# Editing a minibinder against an OmpA-like protein

The target is an OmpA-like domain-containing protein from Betaproteobacteria, possibly one domain of it.

Target sequence: MLAAAPFRPHSTTWRAALRRTALAGCMAALPLAALAADPPVDLGEKVPEAQAINEGLFPEDACKELEQAGYKCMGFKPAVRFSLPTATFKLGSAELPDLLRAQLDRFAEVLRGKRGSGRVVRIEGHADATGSEDVNLPLSQKRAEAVKEYLVKNGADPGMLQAVGMGSKALKVTKDPAAAENRRVEIGRQQAP

Starting binder: MEMIVYKDGELVARVFQAPGAEELTLEVYDPETREWDFIGEYDSLTDASRALLEYLRREAAAQ

Structure prediction before any mutation:
């Protein structure tokens, strides 16, 4: 005995359509505007004052004395990233050139005052695109580590420093992959994702 | 680029860079007039913050 009962469609009330329209208006996900990160501050051949580095890496510390006196500050600009040219490295070498050491002395002066703060400064080594990544990655890592070692020798907290080799993955001058300007160290605050 | 300074939820001061300016402007809020009083121009947030703290100490001593 076959027993098949057909399902009947139900007409629903007008109130269901109105509720769906109201809920759709509350679920709009606004696209986040892509905020362009500020380009790195290129030091070129300049040896900056320690105060400029301090305000670039630790802008929030401008309010430290006011906070100790019971004030609060809001609206700090974001920390910047510094670019230190390394064009004077000898080919295949991680030995620090004199200009780079002079610039790093000012970074070390600032970083000595930040020991134990729990803040992280990232040191990136960058290569030009001459040669393979099998060569460029280890070399750029060794250069970043040499910078970290120099800063630690001059009083920076090793727990605050992260050295990373980038090889040639992030060229500064993309139109000329071999350009000397691609050989650089970048120093900045570790940013939240 | 603007830093706002508060105490106990009340406005105290602001530090900002006017369009085209190289220096930072420090202004202090006067709650009686509800106006901003110009204090000075500074090369850095640190210098402006120290100048503000010196100003506030002087005002407190005058009370």
């Amino acid at each position: 005995m076959l027993a098949a009962a057909p399902f009947r469609p139900h007409s629903t009330t007008w109130r269901a359509a109105l509720r769906r329209t109201a809920l759709a208006g509350c679920m709009a996900a606004l696209p986040l505007a892509a905020l362009a990160a500020d380009p790195p501050v290129d030091l070129g051949e300049k040896v900056p004052e320690a105060q400029a580095i301090n305000e670039g890496l630790f802008p929030e510390d401008a309010c430290k004395e006011l906070e100790q006196a019971g004030y609060k500050c809001m609206g700090f600009k974001p920390a910047v990233r510094f670019s230190l040219p390394t064009a004077t490295f000898k080919l295949g070498s991680a030995e620090l050139p004199d200009l780079l050491r002079a610039q790093l002395d000012r970074f070390a002066e600032v970083l000595r005052g930040k020991r134990g703060s729990g803040r992280v400064v990232r040191i990136e080594g960058h290569a030009d695109a001459t040669g393979s990544e099998d060569v460029n990655l280890p070399l750029s890592q060794k250069r970043a580590e040499a910078v970290k070692e120099y800063l630690v020798k001059n009083g920076a907290d090793p727990g605050m420093l992260q050295a990373v080799g980038m090889g040639s993955k992030a060229l500064k001058v993309t139109k000329d992959p071999a350009a000397a300007e691609n050989r650089r160290v970048e120093i900045g605050r570790q940013q939240a994702p | 680029m603007e830093m706002i300074v508060y105490k106990d939820g009340e406005l105290v001061a602001r530090v900002f860079q006017a369009p085209g300016a190289e220096e930072l402007t420090l202004e202090v809020y006067d709650p009686e007039t509800r106006e901003w009083d110009f204090i000075g121009e500074y090369d850095s947030l640190t210098d402006a913050s120290r100048a503000l703290l010196e100003y506030l100490r002087r005002e407190a001593a005058a009370q």

Nothing here was measured: all structures and outcomes are computed predictions.

## Step 1: Glu2 and Ser49

The binder gets aspartate in place of Glu2 and valine in place of Ser49. Glu2, on the first strand, grazes the target's Met74 and Gly75, while Ser49, on the helix, hydrogen-bonds to the backbone of target Ala62.

The variant shows no predicted gain or loss, so the starting design remains the running best. Asp2 stays peripheral, and Val49 and the binder's Val5 now rest against target Leu66. Nonpolar contact may compensate for the lost hydrogen bond.

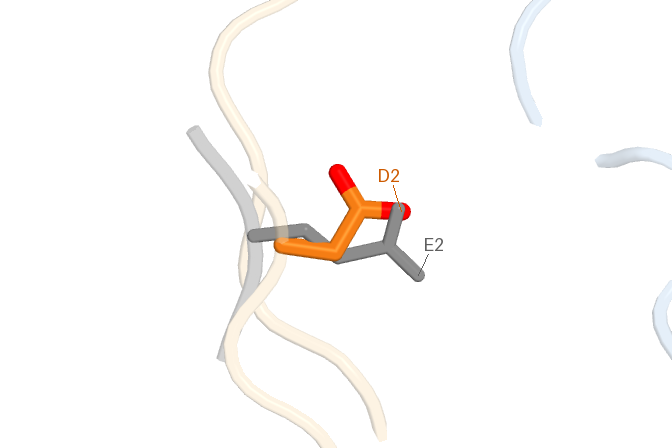
Aspartate in place of Glu2, with old side chains gray, new ones orange and target residues blue in the close-ups, though none is near enough to appear here. These views use one predicted model apiece and draw its polar contacts as dashes; the text goes by what most predictions agree on, which may be fewer bonds.

## Step 2: Arg50 and Leu52

The binder's helix takes leucine in place of Arg50, which forms a salt bridge with target Glu65, and glutamine in place of Leu52, which lies against target Leu66.

With these edits present, the binder's hold is predicted to loosen, and neither is kept. It docks differently, with Leu50 against target Glu55 and Val80, and Gln52 hydrogen-bonded to Lys77. Removing both a charge pair and a hydrophobic contact probably undermines the original arrangement.

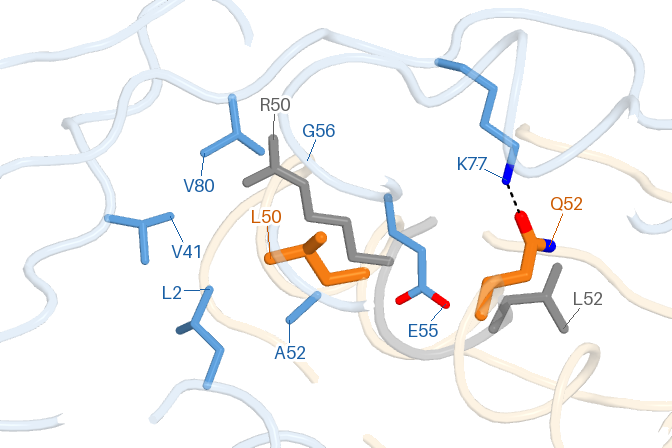
Leucine in place of Arg50 and glutamine in place of Leu52, with target residues including Glu55, Lys77 and Val80.

## Step 3: Glu2 and Met3

The binder gets arginine in place of both Glu2 and Met3. Glu2 only skims the target, whereas Met3 sits against its Cys73 and Phe76.

Relative to the running best, the pair weakens the predicted association and is discarded. Arg2 brushes target residues Met74 to Phe76, and Arg3 still reaches Cys73 and Phe76. A charge probably suits that nonpolar patch poorly, though either edit could be responsible.

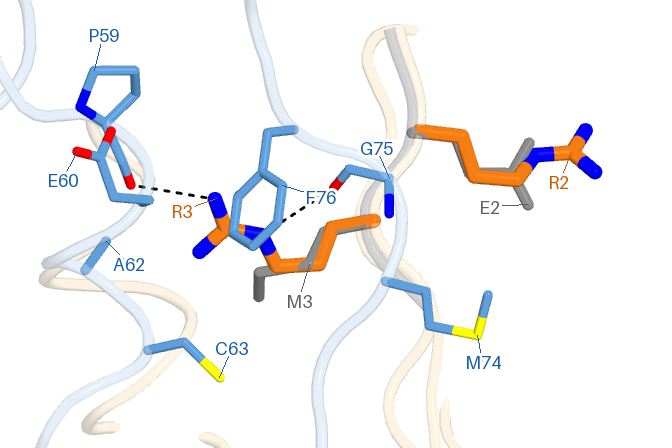
Arginine in place of Glu2 and Met3, with target residues including Cys63, Met74, Gly75 and Phe76.

## Step 4: Phe16 and Glu27

Here the binder takes tyrosine in place of Phe16, on its second strand, and aspartate in place of Glu27, on its third. Neither original residue touches the target consistently.

The model reports improved binding, and this becomes the running best. The new side chains make no lasting contact either, but the binder settles so that its Glu2 forms a salt bridge with target Lys77 and its Leu45 meets Phe76. The benefit appears indirect and cannot be assigned to one edit.

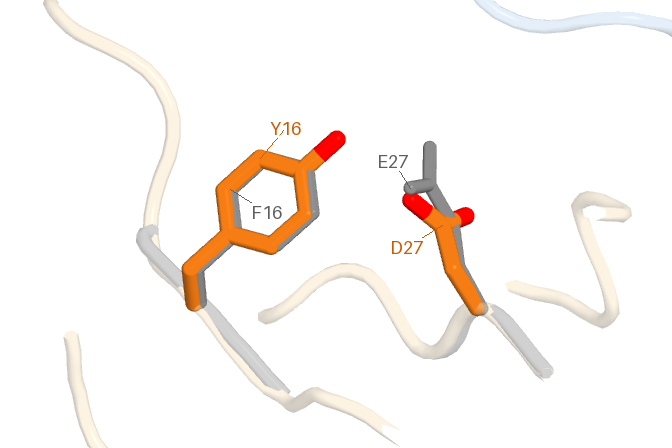
Tyrosine in place of Phe16 and aspartate in place of Glu27, with no target residue near enough to draw.

## Step 5: Ile4 and Arg50

This step puts threonine in place of the binder's Ile4, whose backbone hydrogen-bonds to that of target Met74, and aspartate in place of Arg50, the partner of target Glu65.

If these edits go ahead, the running best is expected to remain the better binder, so they are dropped. Thr4 preserves the backbone bond, but Asp50 brings negative charge close to Glu65. Turning attraction into repulsion is the likelier cause.

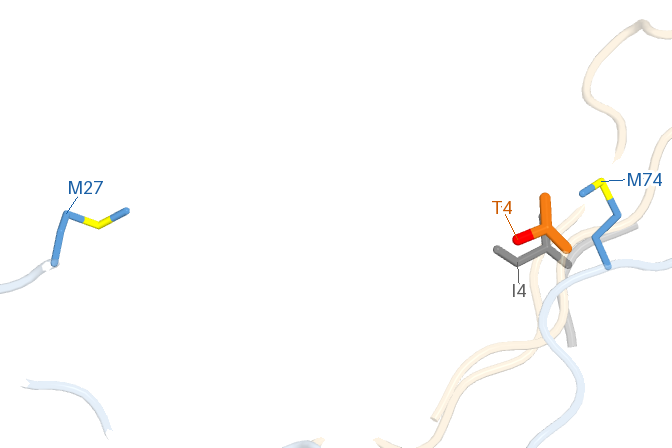
Threonine in place of Ile4, with target Met27 and Met74.

## Step 6: Glu2 and Ser49

The binder now gets histidine in place of Glu2, which pairs with target Lys77, and alanine in place of Ser49, which bonds to the backbone of target Ala62.

This variant is a keeper, predicted to bind better, and becomes the running best. His2 lies against Lys77 without a salt bridge, and Ala49 lightly touches Ala62 and Leu66. The contacts don't readily explain the gain. Alanine favors helices and may fit this nonpolar spot well, but its effect cannot be separated from the histidine's.

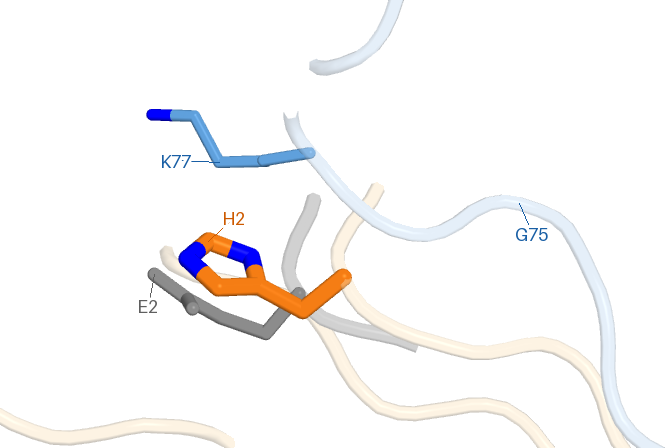
Histidine in place of Glu2, with target Gly75 and Lys77.

## Step 7: Met3 and Leu45

The edits are isoleucine in place of the binder's Met3, which contacts target Cys73 and Phe76, and methionine in place of Leu45, which sits at the start of the helix against target Ala62 and Phe76.

With both present, the predicted hold loosens sharply, and the running best stands. Ile3 additionally reaches target Cys63, but Met45 loses Phe76. The binder's His2 leaves Lys77 as Met1 takes over, and Val5 loses a contact with Cys73. Both edits preserve hydrophobicity, so shape probably matters here.

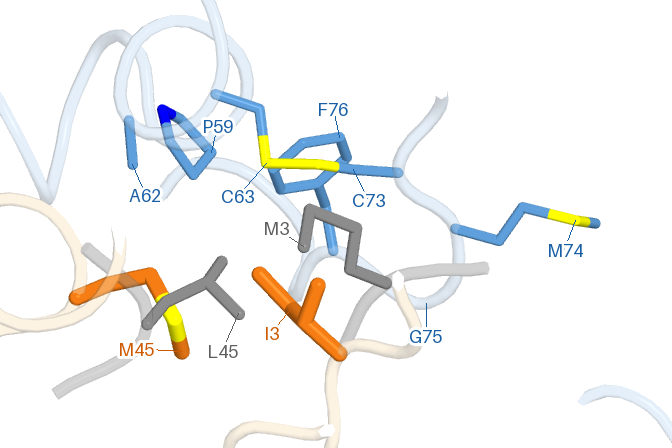
Isoleucine in place of Met3 and methionine in place of Leu45, with target residues including Ala62, Cys63, Cys73 and Phe76.

## Step 8: Asp47 and Leu56

The binder's helix takes asparagine in place of Asp47, which just brushes target Gln51, and isoleucine in place of Leu56, which leans on target Tyr71.

Compared with the running best, predicted association is essentially unchanged, and neither edit is carried forward. Both new residues keep the old partners, and the binder's Lys7 picks up target Gly70. The tyrosine ring seems to accept either aliphatic shape.

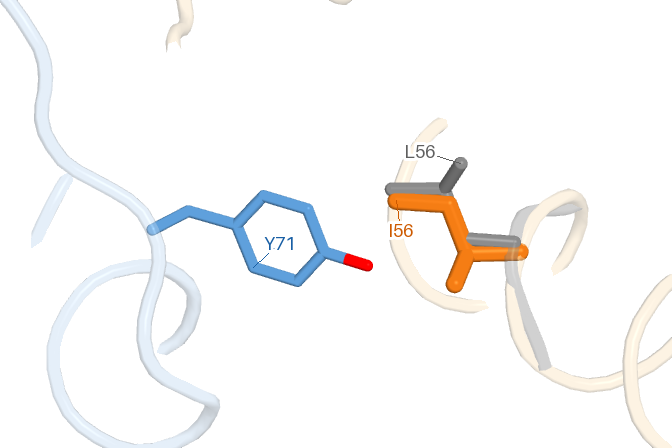
Isoleucine in place of Leu56, with target Tyr71.

## Step 9: Glu41 and Leu56

Next comes alanine in place of the binder's Glu41, a fourth-strand residue with no persistent target contact, and valine in place of Leu56, beside target Tyr71.

The model gives about the same binding, so the running best stays. Ala41 remains uninvolved and Val56 still reaches Tyr71, suggesting that a shorter hydrophobic side chain is enough there.

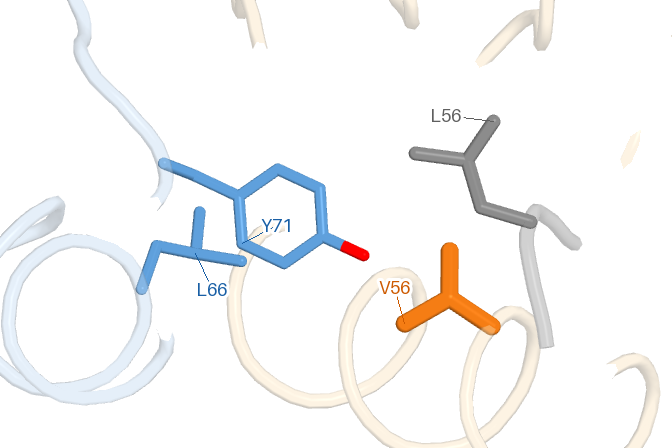
Valine in place of Leu56, with target Leu66 and Tyr71.

## Step 10: Tyr16 and Glu41

The binder gets phenylalanine in place of Tyr16, restoring the original residue, and threonine in place of Glu41. Neither position engages the target consistently.

With these edits, the running best would be matched in predicted binding, and it is retained. Neither new residue finds a stable partner. The tyrosine hydroxyl from step 4 therefore looks dispensable by now, although this does not establish that Asp27 caused the earlier gain.

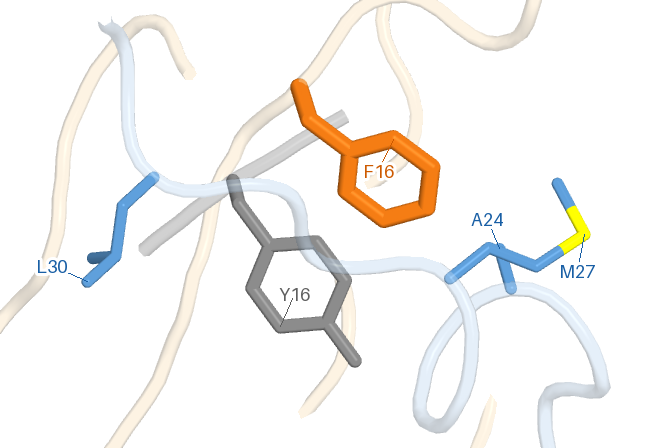
Phenylalanine in place of Tyr16, with target Ala24, Met27 and Leu30.

## Step 11: Met3 and Pro19

This step puts leucine in place of the binder's Met3, against target Cys73 and Phe76, and valine in place of Pro19, a loop residue without a regular target partner.

The variant is one to drop, as it is predicted to bind worse. Val19 stays uninvolved. Leu3 adds target Cys63 and the binder's Ile4 gains side-on contact with Met74, but Val5 again loses Cys73. As with isoleucine, branching may fit less well than methionine's flexible chain, though the loop edit could contribute.

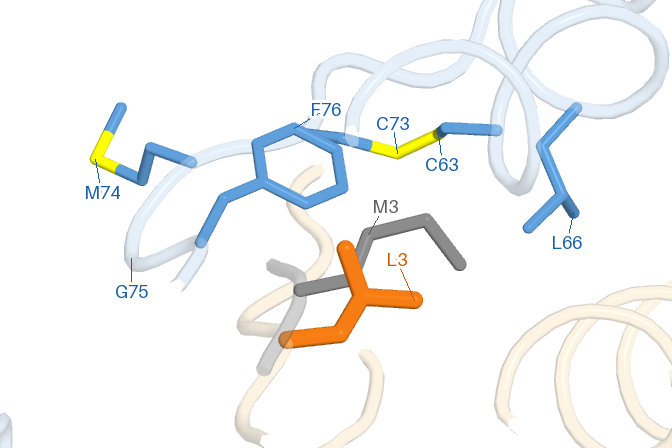
Leucine in place of Met3, with target residues including Cys63, Cys73 and Phe76.

## Step 12: Phe38 and Leu45

The binder takes tryptophan in place of Phe38, a fourth-strand residue skimming target Leu18, Arg20 and Thr21, and arginine in place of Leu45, against target Ala62 and Phe76.

Given these edits, the hold is expected to loosen, so both are left behind. Trp38 makes no lasting contact. Arg45 trades leucine's partners for target Pro59 and a salt bridge and hydrogen bonds with Glu55. The binder's Val5 moves from Cys73 to Leu66, and Ser44 loses its hydrogen bond to Glu55. The new polar contacts apparently cannot replace the nonpolar fit.

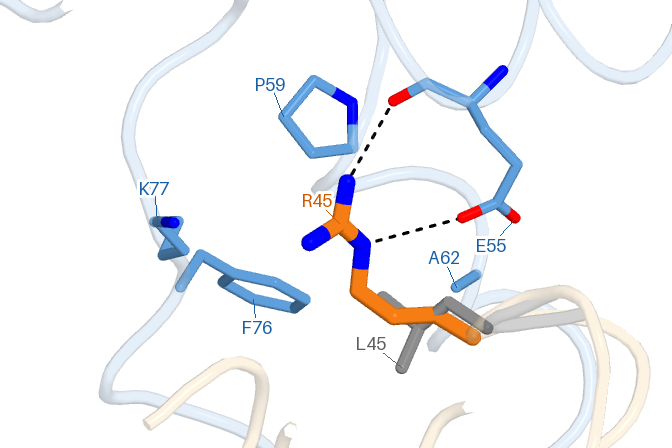
Arginine in place of Leu45, with target residues including Glu55, Pro59, Ala62 and Phe76.

## Step 13: Pro19 and Glu41

The edits are phenylalanine in place of the binder's Pro19 and glycine in place of Glu41, neither of which reliably touches the target.

Against the running best, the pair leaves predicted association about level and is not adopted. Neither replacement engages the target. This tolerance at position 19 makes Leu3 the likelier source of the loss in step 11.

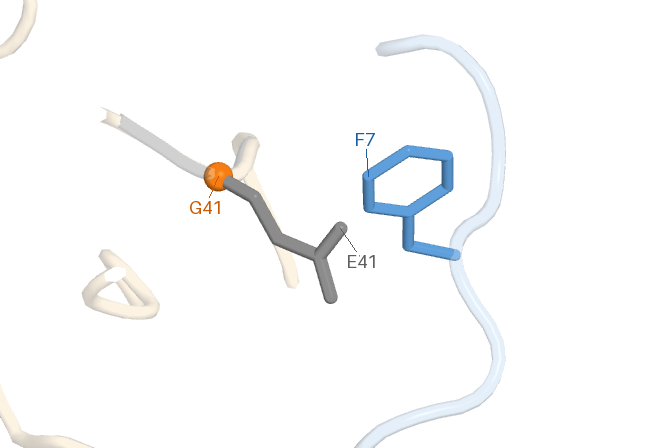
Glycine in place of Glu41, with target Phe7.

## Step 14: Gln17 and Glu59

The binder gets glutamate in place of Gln17, a loop residue with no settled contact, and glutamine in place of Glu59, which grazes target Arg15 from late in the helix.

Modelled binding is much the same, and the running best stands. Glu17 brushes target Lys77, while Gln59 loses touch with Arg15. Such glancing encounters between charges probably contribute little.

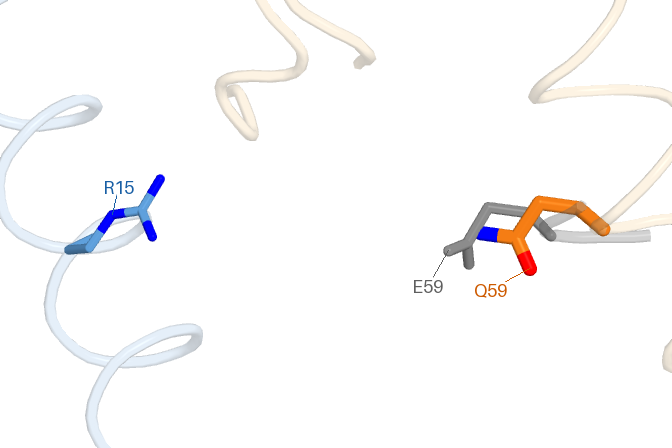
Glutamine in place of Glu59, with target Arg15.

## Step 15: Ile39 and Thr46

Here it is leucine in place of the binder's Ile39, a fourth-strand residue that makes no regular contact, and histidine in place of Thr46, which hydrogen-bonds to target Glu55 through both backbone and side chain.

Should these edits go in, the running best is expected to be equalled, so it stays. Leu39 remains uninvolved. His46 gives up the side-chain bond but keeps the backbone one and rests against target Ala62, which may offset the loss.

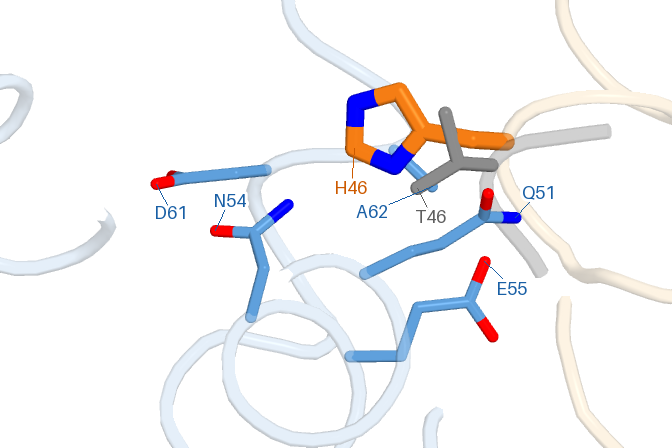
Histidine in place of Thr46, with target residues including Gln51, Glu55 and Ala62.

## Step 16: Ala49 and Leu56

The binder's helix takes tyrosine in place of Ala49, which lightly touches target Ala62 and Leu66, and valine in place of Leu56, against target Tyr71.

This variant is dropped, with far worse predicted binding. Tyr49 contacts target Ala62, Cys63, Leu66 and Cys73, but the binder's Met3 and Val5 both lose Cys73, and His2 loses Lys77. Val56 keeps Tyr71 and was tolerated in step 9, so the likely cause is the bulky ring displacing the first strand.

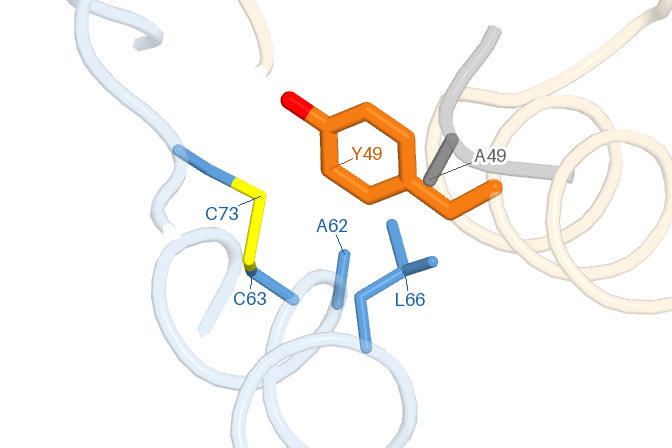
Tyrosine in place of Ala49, with target Ala62, Cys63, Leu66 and Cys73.

## Step 17: Trp36 and Leu45

The binder gets threonine in place of Trp36, which skims target Thr21 from the fourth strand, and tyrosine in place of Leu45, against target Ala62 and Phe76.

With both in place, the hold is predicted to slacken greatly, and neither is kept. Thr36 has no stable contact, and Tyr45 loses leucine's partners, bonding to target Glu55 through its backbone instead. The binder's Thr46 loses its backbone bond to Glu55, His2 leaves Lys77 and Val5 leaves Cys73. Tyrosine probably cannot reproduce leucine's fit, though removing tryptophan may also disturb the binder's fold.

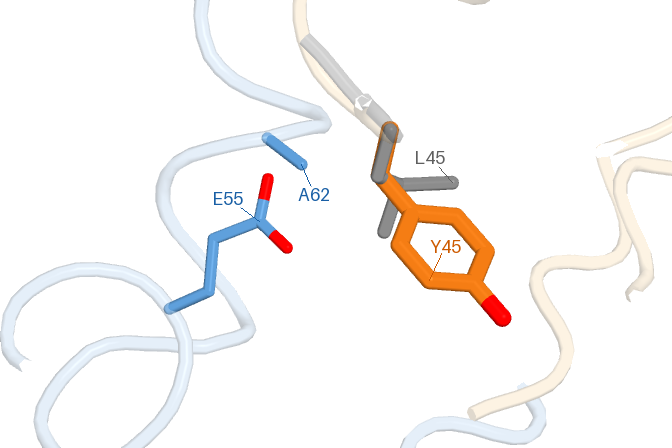
Tyrosine in place of Leu45, with target Glu55 and Ala62.

## Step 18: Asp47 and Glu59

The binder's helix takes glycine in place of Asp47 and leucine in place of Glu59, residues that only brush target Gln51 and Arg15, respectively.

Relative to the running best, predicted association hardly changes, and the edits are not taken up. Gly47 makes no lasting contact, Leu59 grazes target Phe7 and Pro9, and the binder's Ser44 loses its hydrogen bond to Glu55. That bond seems expendable here.

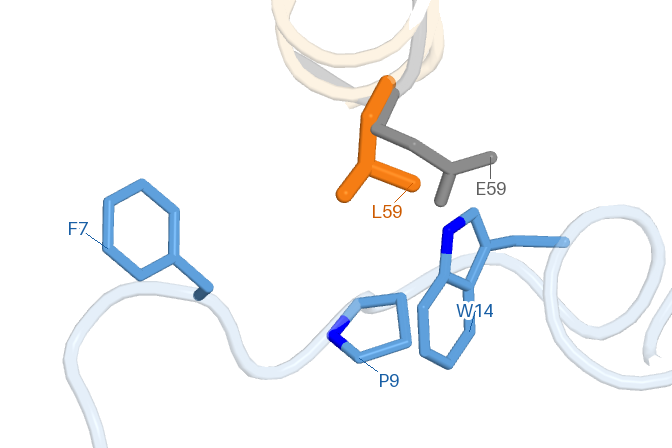
Leucine in place of Glu59, with target Phe7, Pro9 and Trp14.

## The best design and what this target favors

The best design is that of step 6, carrying His2, Tyr16, Asp27 and Ala49. It is predicted to bind far better than the start, with a confidently modelled interface.

Best design: MHMIVYKDGELVARVYQAPGAEELTLDVYDPETREWDFIGEYDSLTDAARALLEYLRREAAAQ

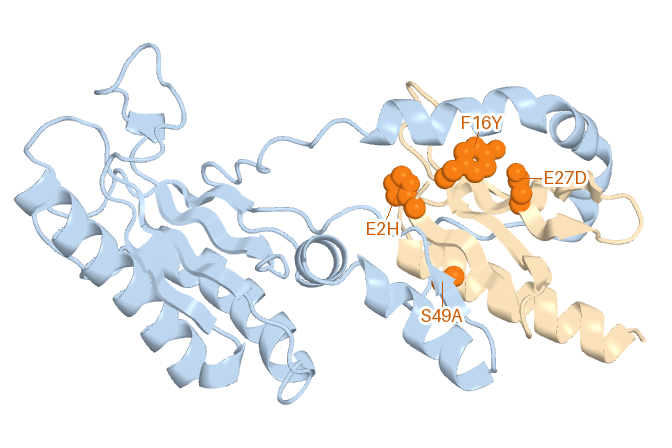
The whole final complex, with the target pale blue, the binder pale orange and side chains that differ from the start as orange spheres.

The predictions favor a binder that pairs a strand with the target's strand and lays a helix against the neighboring target helix. The backbones of binder Ile4 and Tyr6 bond to target Met74 and Lys72. Binder Val5, Lys7, Val12 and an aliphatic residue at 56, whether leucine, isoleucine or valine, gather around target Tyr71, while Leu52 and Leu53 cover target Leu66.

Although edits always came in pairs, the most selective binder positions appear to be 3, 45 and 49. The predictions favor methionine at 3, against target Cys73 and Phe76, leucine at 45, against Ala62 and Phe76, and a small residue such as alanine at 49. On the polar side, they favor binder Arg50 opposite target Glu65 and a backbone bond from position 46 to Glu55. Binder positions 19, 41, 47 and 59 look permissive.

The models argue against charge or branching at binder position 3, replacing Leu45, a large ring at 49 and an acid at 50. Extra contacts at an edited residue offer little reassurance when they come with the binder's Val5 pulling away from target Cys73.